Designing a Minibinder for a Phosphohistidine Phosphatase

The surface covered on this Hyphomicrobiales phosphohistidine phosphatase spans several helices and neighbouring loops, mixing nonpolar and charged side chains. The binder has 74 residues and three helices. All structures and changes in binding described here are predicted, not measured.

Target: MLQLILLRHAKTERSSPNGDHGRKLTDRGERDAALIGKHLRERGLVPDLALVSDSERTRQTFDIVTAQFDRTIEQHLDPELYLADSATLLKAAMKTPPPAERIMIIAHNPGMGELAHSLATLSGSPDTIDHFPTAALAVFAFDAPEWIDLNAAKAHLAYFTTPKLLRPDSDDGDD

Starting binder, the first lead: MLTFAEFREALADNPPGIREQYRAYLREARERVRAEVGEGEPFTIADLLKILEAADKAQDAVEAKLYEKYKAAQ

Co-folded model of the target and the binder:
């Protein structure tokens, strides 16, 4: 059983002197990333490695999320994931070498939301993932022995959450 | 001035019609691949890649037209 964790980067400042690629997380985004990382640890969903877009906001999201874990997570920075479409994101997952069985992709919409919705639809849950907000988290399971063998796998939506779902009464924050 | 990819990211959360349009293209591509693989056959991930690539291509074409309007307004 292989697991794919899709994580959209956390809430990000609207602009940066270093352009879009250099936009940084807001204070709210940092708190949301920490919340998601703690949640992943508590559910036993710590990944074997992460495929991360090389932008500042995705790298910051990786750093804060994985700081909640009890071990170092192998990071694969990939510029091709920066603002990648859904097919590119899925192809990146399929290229994962053994022995990794649980991987996390940290990237951007619209590709992340489109991929999450499409995989949920394949698993019979089309309305579960309507919107994929910042720091949204989706976990898919595949019945395949290795990532290169996914061509025969059937996706199954194992879990979906967002920072809002984890703390709905406290998300009006002072950001 | 945003690049095309940055423009697409900005569109993703607004308006909702962009997501509905992608879903229409996804449905159309799924129906086409269903016809190719046969009724009752489960889709493989390779079939899903075909569906995603077709939907992405169709969506890119529409958003490229919107992007040209955005650039002209700058």

Problem. A candidate puts isoleucine in place of the binder's Arg8, glutamate in place of Tyr22 and phenylalanine in place of Ile45. Would adopting it improve predicted binding?

Solution. No, it is a large setback, with no reliable placement on the target. Originally, Arg8 and Tyr22 meet the target's Glu114, and Ile45 nestles among its Leu90, Met94, Phe142 and Leu150. Charge repulsion or crowding could be responsible.

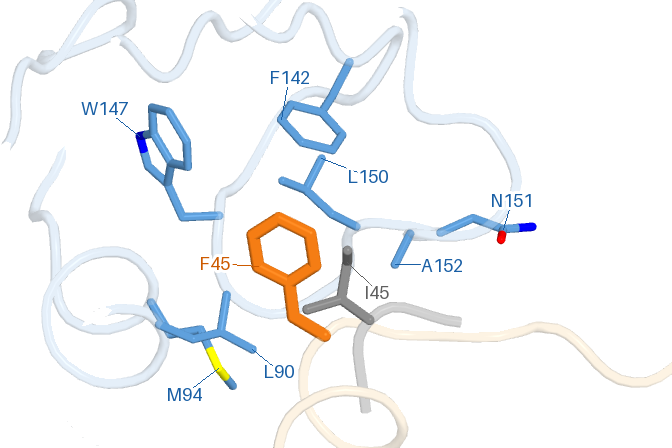
Phenylalanine in place of Ile45 near Leu90 and Phe142, with the old side chain gray, the new orange and target residues blue. Throughout, dashed lines are the polar contacts of just the one model drawn; the description keeps to bonds found in a majority of the models.

Problem. Does lysine in place of Leu49, in helix 3, strengthen or weaken the modelled complex?

Solution. It weakens it. Leucine touches the target's Ala87, Leu90, Lys91 and Met94; lysine keeps only Met94, and binder Glu53 loses its salt bridge to Lys91. A positive charge probably suits this greasy, lysine-bordered patch poorly.

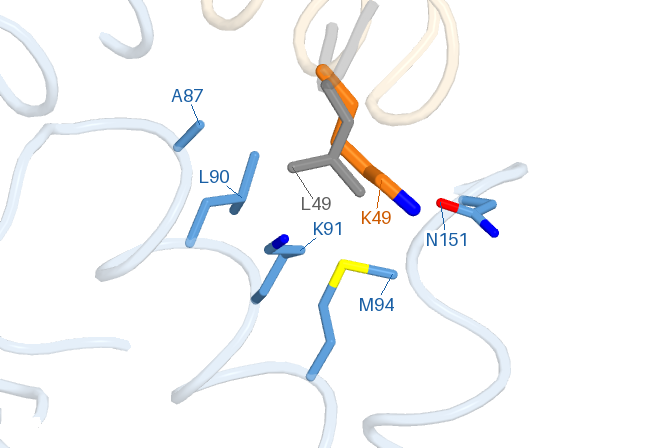
Lysine in place of Leu49, with the target's Lys91 and Met94.

Problem. Should glutamine in place of Leu52, in helix 3, bind worse than the current lead?

Solution. Yes, it is predicted to. Glutamine hydrogen-bonds to the target's Ser86 and reaches Ser118, but gives up Ala87 and Leu90. The bond apparently cannot repay the lost nonpolar packing.

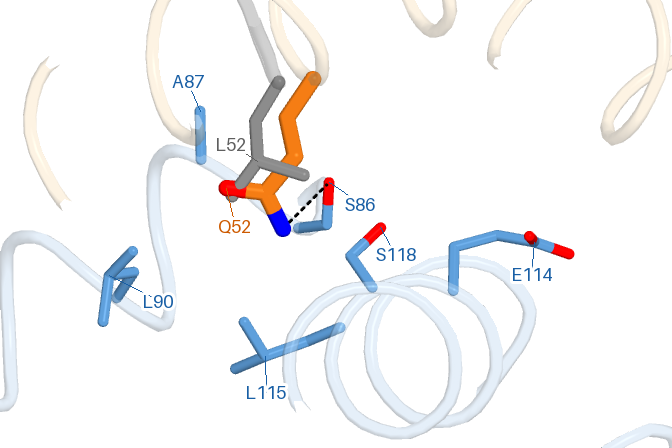
Glutamine in place of Leu52, with the target's Ser86 and Leu90.

Problem. True or false: leucine in place of loop residue Phe43 would outperform the current lead.

Solution. True, by prediction, and it becomes the lead. Leucine only grazes the target's Leu122, where phenylalanine rested, but binder Ala46 gains a backbone hydrogen bond to Asn151. Though some contacts fade elsewhere, the smaller residue may help helix 3 settle.

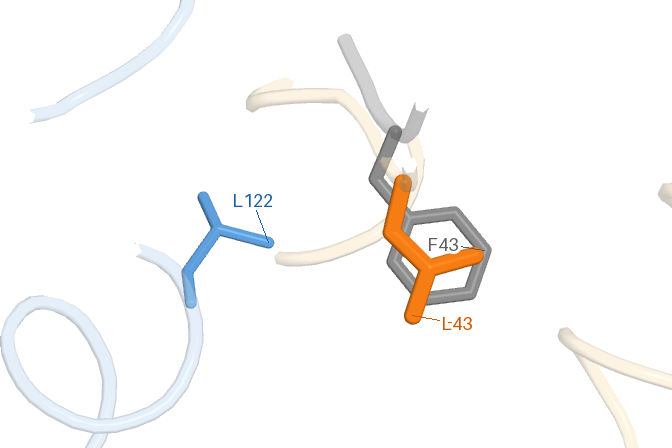
Leucine in place of Phe43, with the target's Leu122.

Problem. Would serine in place of the binder's Arg8, in helix 1, improve predicted binding?

Solution. No, it is a lateral change. Both merely brush the target's Pro110, so arginine seems to contribute little in this lead.

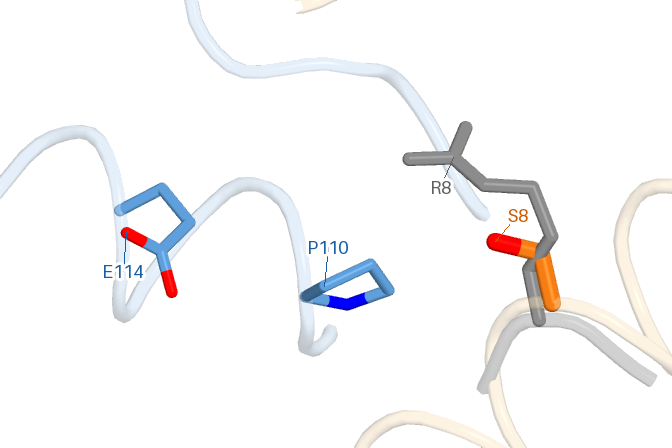
Serine in place of Arg8, with the target's Pro110 and Glu114.

Problem. Do phenylalanine in place of Tyr22, isoleucine in place of Arg30 and valine in place of Thr44 together strengthen or weaken the modelled complex?

Solution. They strengthen it, and all are carried forward. In helix 2, position 22 still lies against the target's Glu114 and position 30 stays peripheral. Valine packs against the target's Ala152 and Ala153, which threonine only skims, and binder Ile45 gains a backbone hydrogen bond to Ala153. A snugger loop is plausible, though no replacement is isolated.

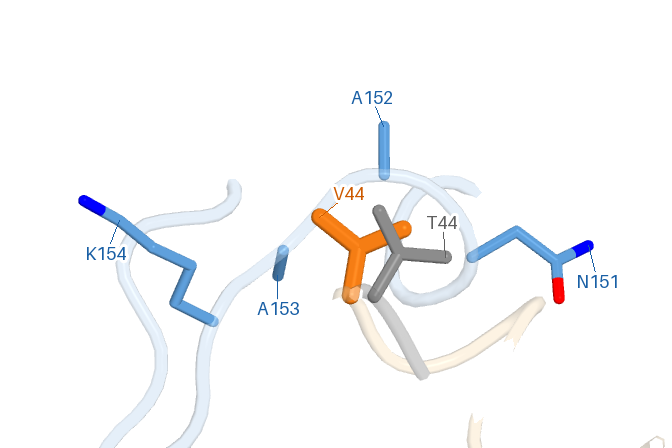
Valine in place of Thr44, with the target's Ala152 and Ala153.

Problem. Should valine in place of the binder's Arg23, in helix 2, bind worse than the current lead?

Solution. Yes, worse binding is expected. Arginine hydrogen-bonds to the target's His117 and forms a salt bridge with Asp130. Short, uncharged valine merely touches His117, and binder Arg19 also loses Asp130, suggesting that this acid favors a positive partner.

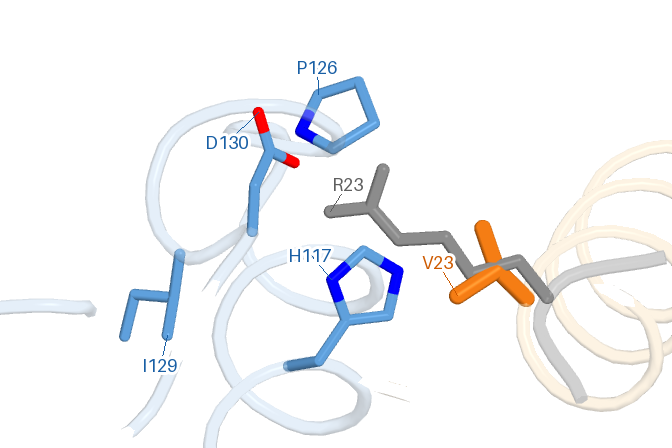
Valine in place of Arg23, with the target's His117 and Asp130.

Problem. True or false: lysine in place of Glu6, glutamate in place of Leu43 and phenylalanine in place of Leu48 would together outperform the current lead.

Solution. False, they are predicted to underperform badly, leaving no dependable bound arrangement. In the lead, Glu6 sits by the target's Asp20, and both leucines touch its Leu122. A charge beside that nonpolar residue may be costly, but the effects cannot be separated.

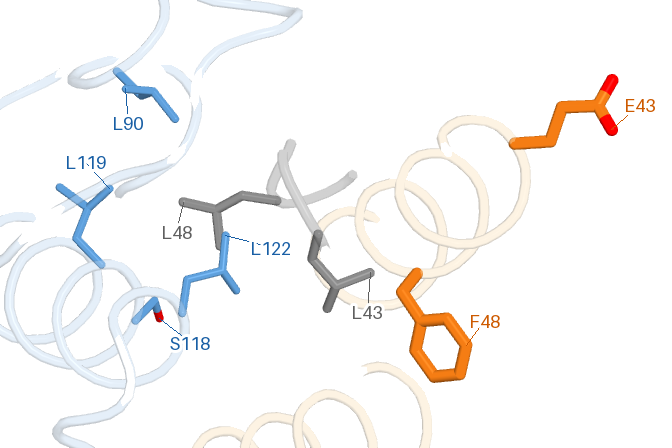
Phenylalanine in place of Leu48 and glutamate in place of Leu43, laid onto the earlier pose near the target's Leu122.

Problem. Would tryptophan in place of Leu48, in helix 3, improve predicted binding?

Solution. No, the move is sideways. Tryptophan keeps the target's Leu90, Leu119 and Leu122 and reaches Phe142 and Leu150, but binder residues 42 to 44 lose contacts. There seems to be room for bulk, with gains and losses cancelling.

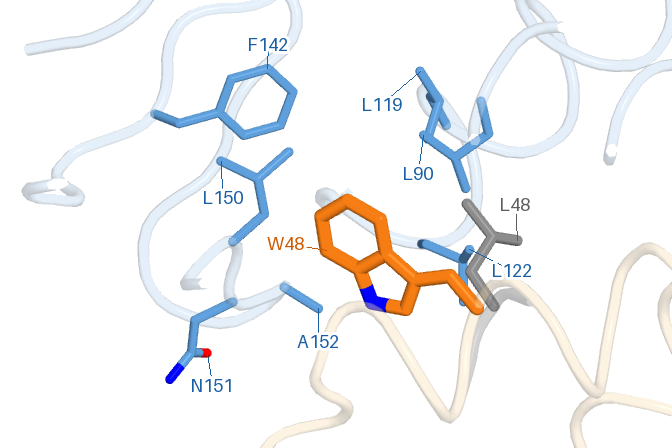
Tryptophan in place of Leu48, with the target's Leu119, Phe142 and Leu150.

Problem. Do alanine in place of Pro15, asparagine in place of Asp56 and leucine in place of Glu63 strengthen or weaken the modelled complex?

Solution. They strengthen it, giving a new lead. Positions 15 and 63 have no lasting target contact before or after. In helix 3, asparagine keeps aspartate's hydrogen bond to the target's Ser86 without bringing negative charge near Asp85 and Glu114. Relieved repulsion is a likely, unproven, explanation.

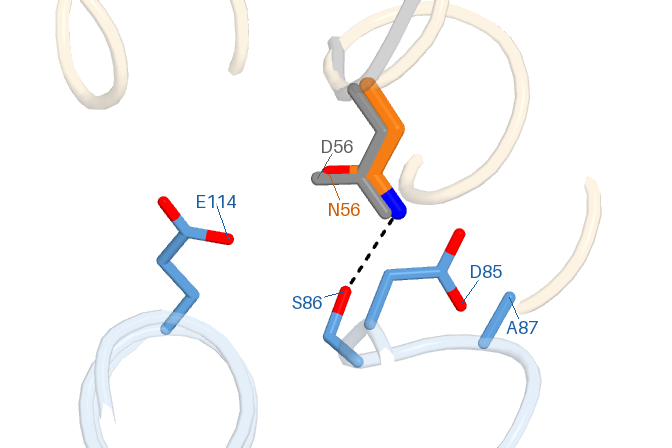
Asparagine in place of Asp56, with the target's Asp85, Ser86 and Glu114.

Problem. Should arginine in place of Glu9, in helix 1, bind worse than the current lead?

Solution. No, predicted binding is about the same. Glutamate pairs with the target's Arg23 and Arg57 but lies near its Asp20. Arginine reverses these attractions and repulsions while still touching Leu83, so this mixed patch appears to accept either charge.

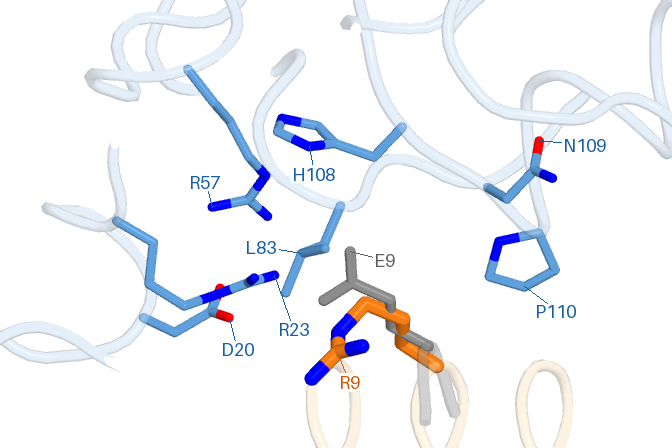
Arginine in place of Glu9, with the target's Asp20, Arg23 and Arg57.

Problem. True or false: arginine in place of Ala46, glycine in place of Leu48 and tyrosine in place of Leu52 would together outperform the current lead.

Solution. False, they would underperform in the model. Position 46 keeps its hold on the target's Asn151, but glycine abandons leucine's packing. Tyrosine swings from the target's Ser86 and Ala87 toward Leu119 and Leu122, apparently without compensating. Glycine may also loosen helix 3.

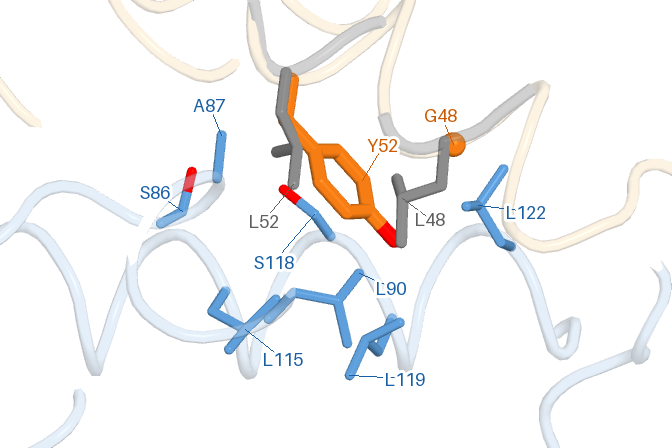
Tyrosine in place of Leu52 and glycine in place of Leu48, with the target's Leu90, Leu119 and Leu122.

Problem. Would glutamate in place of Asp13, in helix 1, improve predicted binding?

Solution. No, it makes little difference. Either acid forms a salt bridge with the target's Arg8, although the longer one also approaches its Asp175.

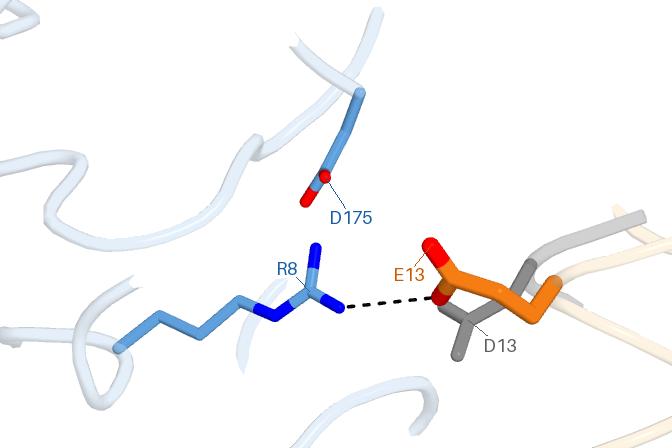
Glutamate in place of Asp13, with the target's Arg8 and Asp175.

Problem. Do proline in place of the binder's Arg8 and methionines in place of Glu9 and Asn56 strengthen or weaken the modelled complex?

Solution. They weaken it. Position 8 still touches the target's Pro110, but the methionines trade salt bridges to its Arg23 and Arg57, and the Ser86 hydrogen bond, for packing alone. These losses, or proline distorting helix 1, could explain the decline.

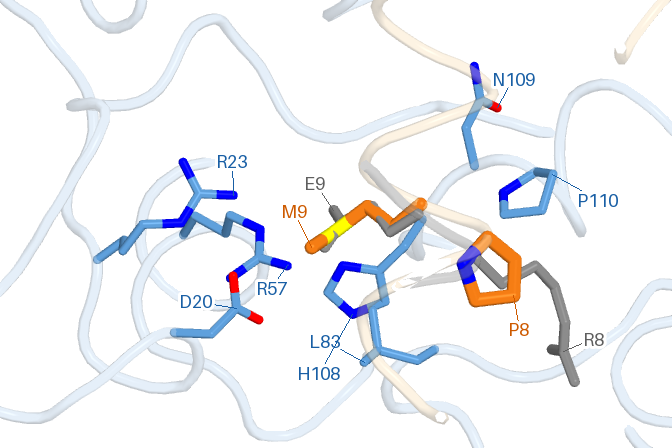
Methionine in place of Glu9 and proline in place of Arg8, with the target's Arg23, Arg57 and Pro110.

Problem. Should serine in place of Asp13, threonine in place of Val44 and aspartate in place of Asn56 bind worse than the current lead?

Solution. Yes, the prediction is worse. Serine drops the salt bridge to the target's Arg8, threonine loses the packing against Ala152 and Ala153, and aspartate restores negative charge near Asp85 and Glu114. Any could contribute.

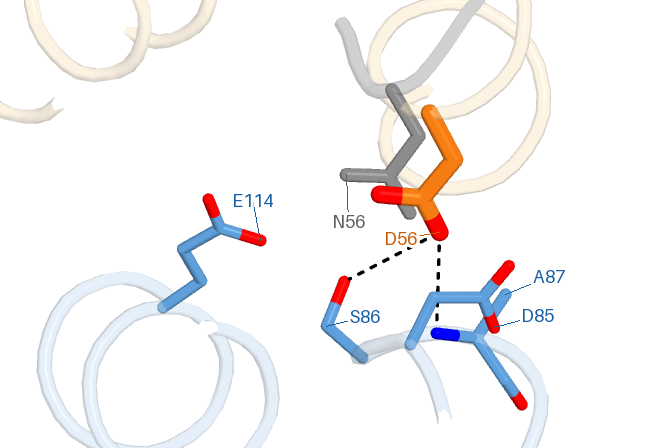
Aspartate in place of Asn56, with the target's Asp85 and Glu114.

Problem. True or false: glutamate in place of Ala61, in helix 3, would outperform the current lead.

Solution. False, the two are predicted to tie. Neither residue engages the target, and binder Arg19 regaining the target's Asp130 brings no evident benefit.

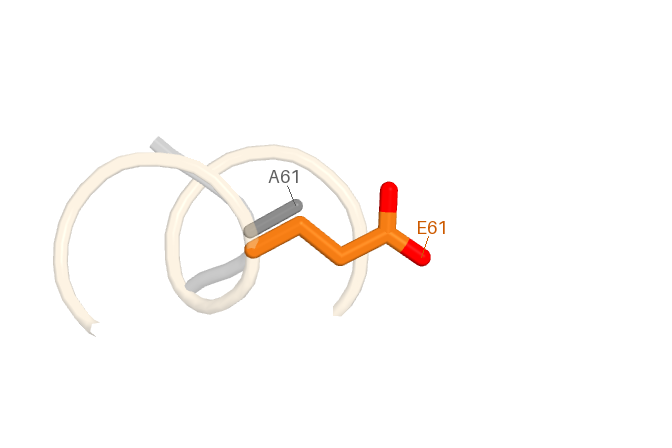
Glutamate in place of Ala61, with no target residue close enough to draw.

Problem. Would phenylalanine in place of Tyr25, glutamate in place of Arg27 and methionine in place of Gln59 improve predicted binding?

Solution. No, this is a lateral change. Positions 25 and 27, in helix 2, stay clear of the target, and methionine loses only a glancing contact with its Glu114.

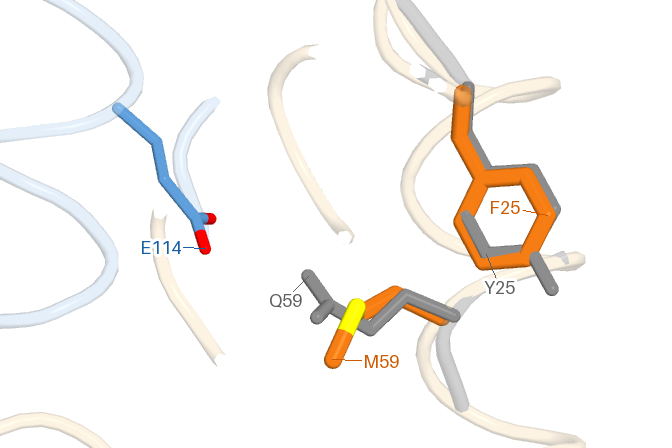
Methionine in place of Gln59 and phenylalanine in place of Tyr25, with the target's Glu114.

The best design overall carries Ala15, Phe22, Ile30, Leu43, Val44, Asn56 and Leu63. It has a confidently modelled interface and is predicted to bind far better than the starting binder.

Final binder: MLTFAEFREALADNAPGIREQFRAYLREAIERVRAEVGEGEPLVIADLLKILEAANKAQDAVLAKLYEKYKAAQ

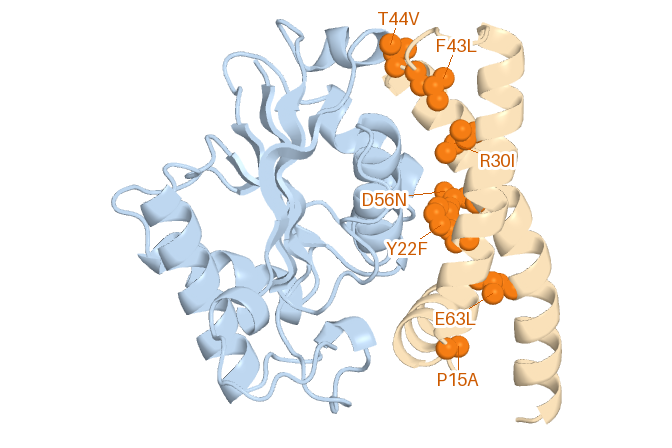
The final complex, target pale blue and binder pale orange, with side chains that differ from the start as orange spheres.

The predictions favor a nonpolar face on helix 3, with binder positions 45, 48, 49 and 52 covering the target's surface around Leu90. Leucine suits the last three, and 48 also tolerates tryptophan. The preceding loop fares best with leucine at 43 and, less certainly, valine at 44, while the adjoining backbone hydrogen-bonds to the target's Asn151 and Ala153.

Around this core, the predictions favor arginine at 23 for the target's Asp130 and, on evidence from combined replacements, a neutral hydrogen-bonding residue at 56 and an acid at 13. Position 9 accepts either charge. They argue against lysine at 49, glutamine at 52 and, more tentatively, glycine at 48 or negative charge beside the target's Leu122, Asp85 and Glu114.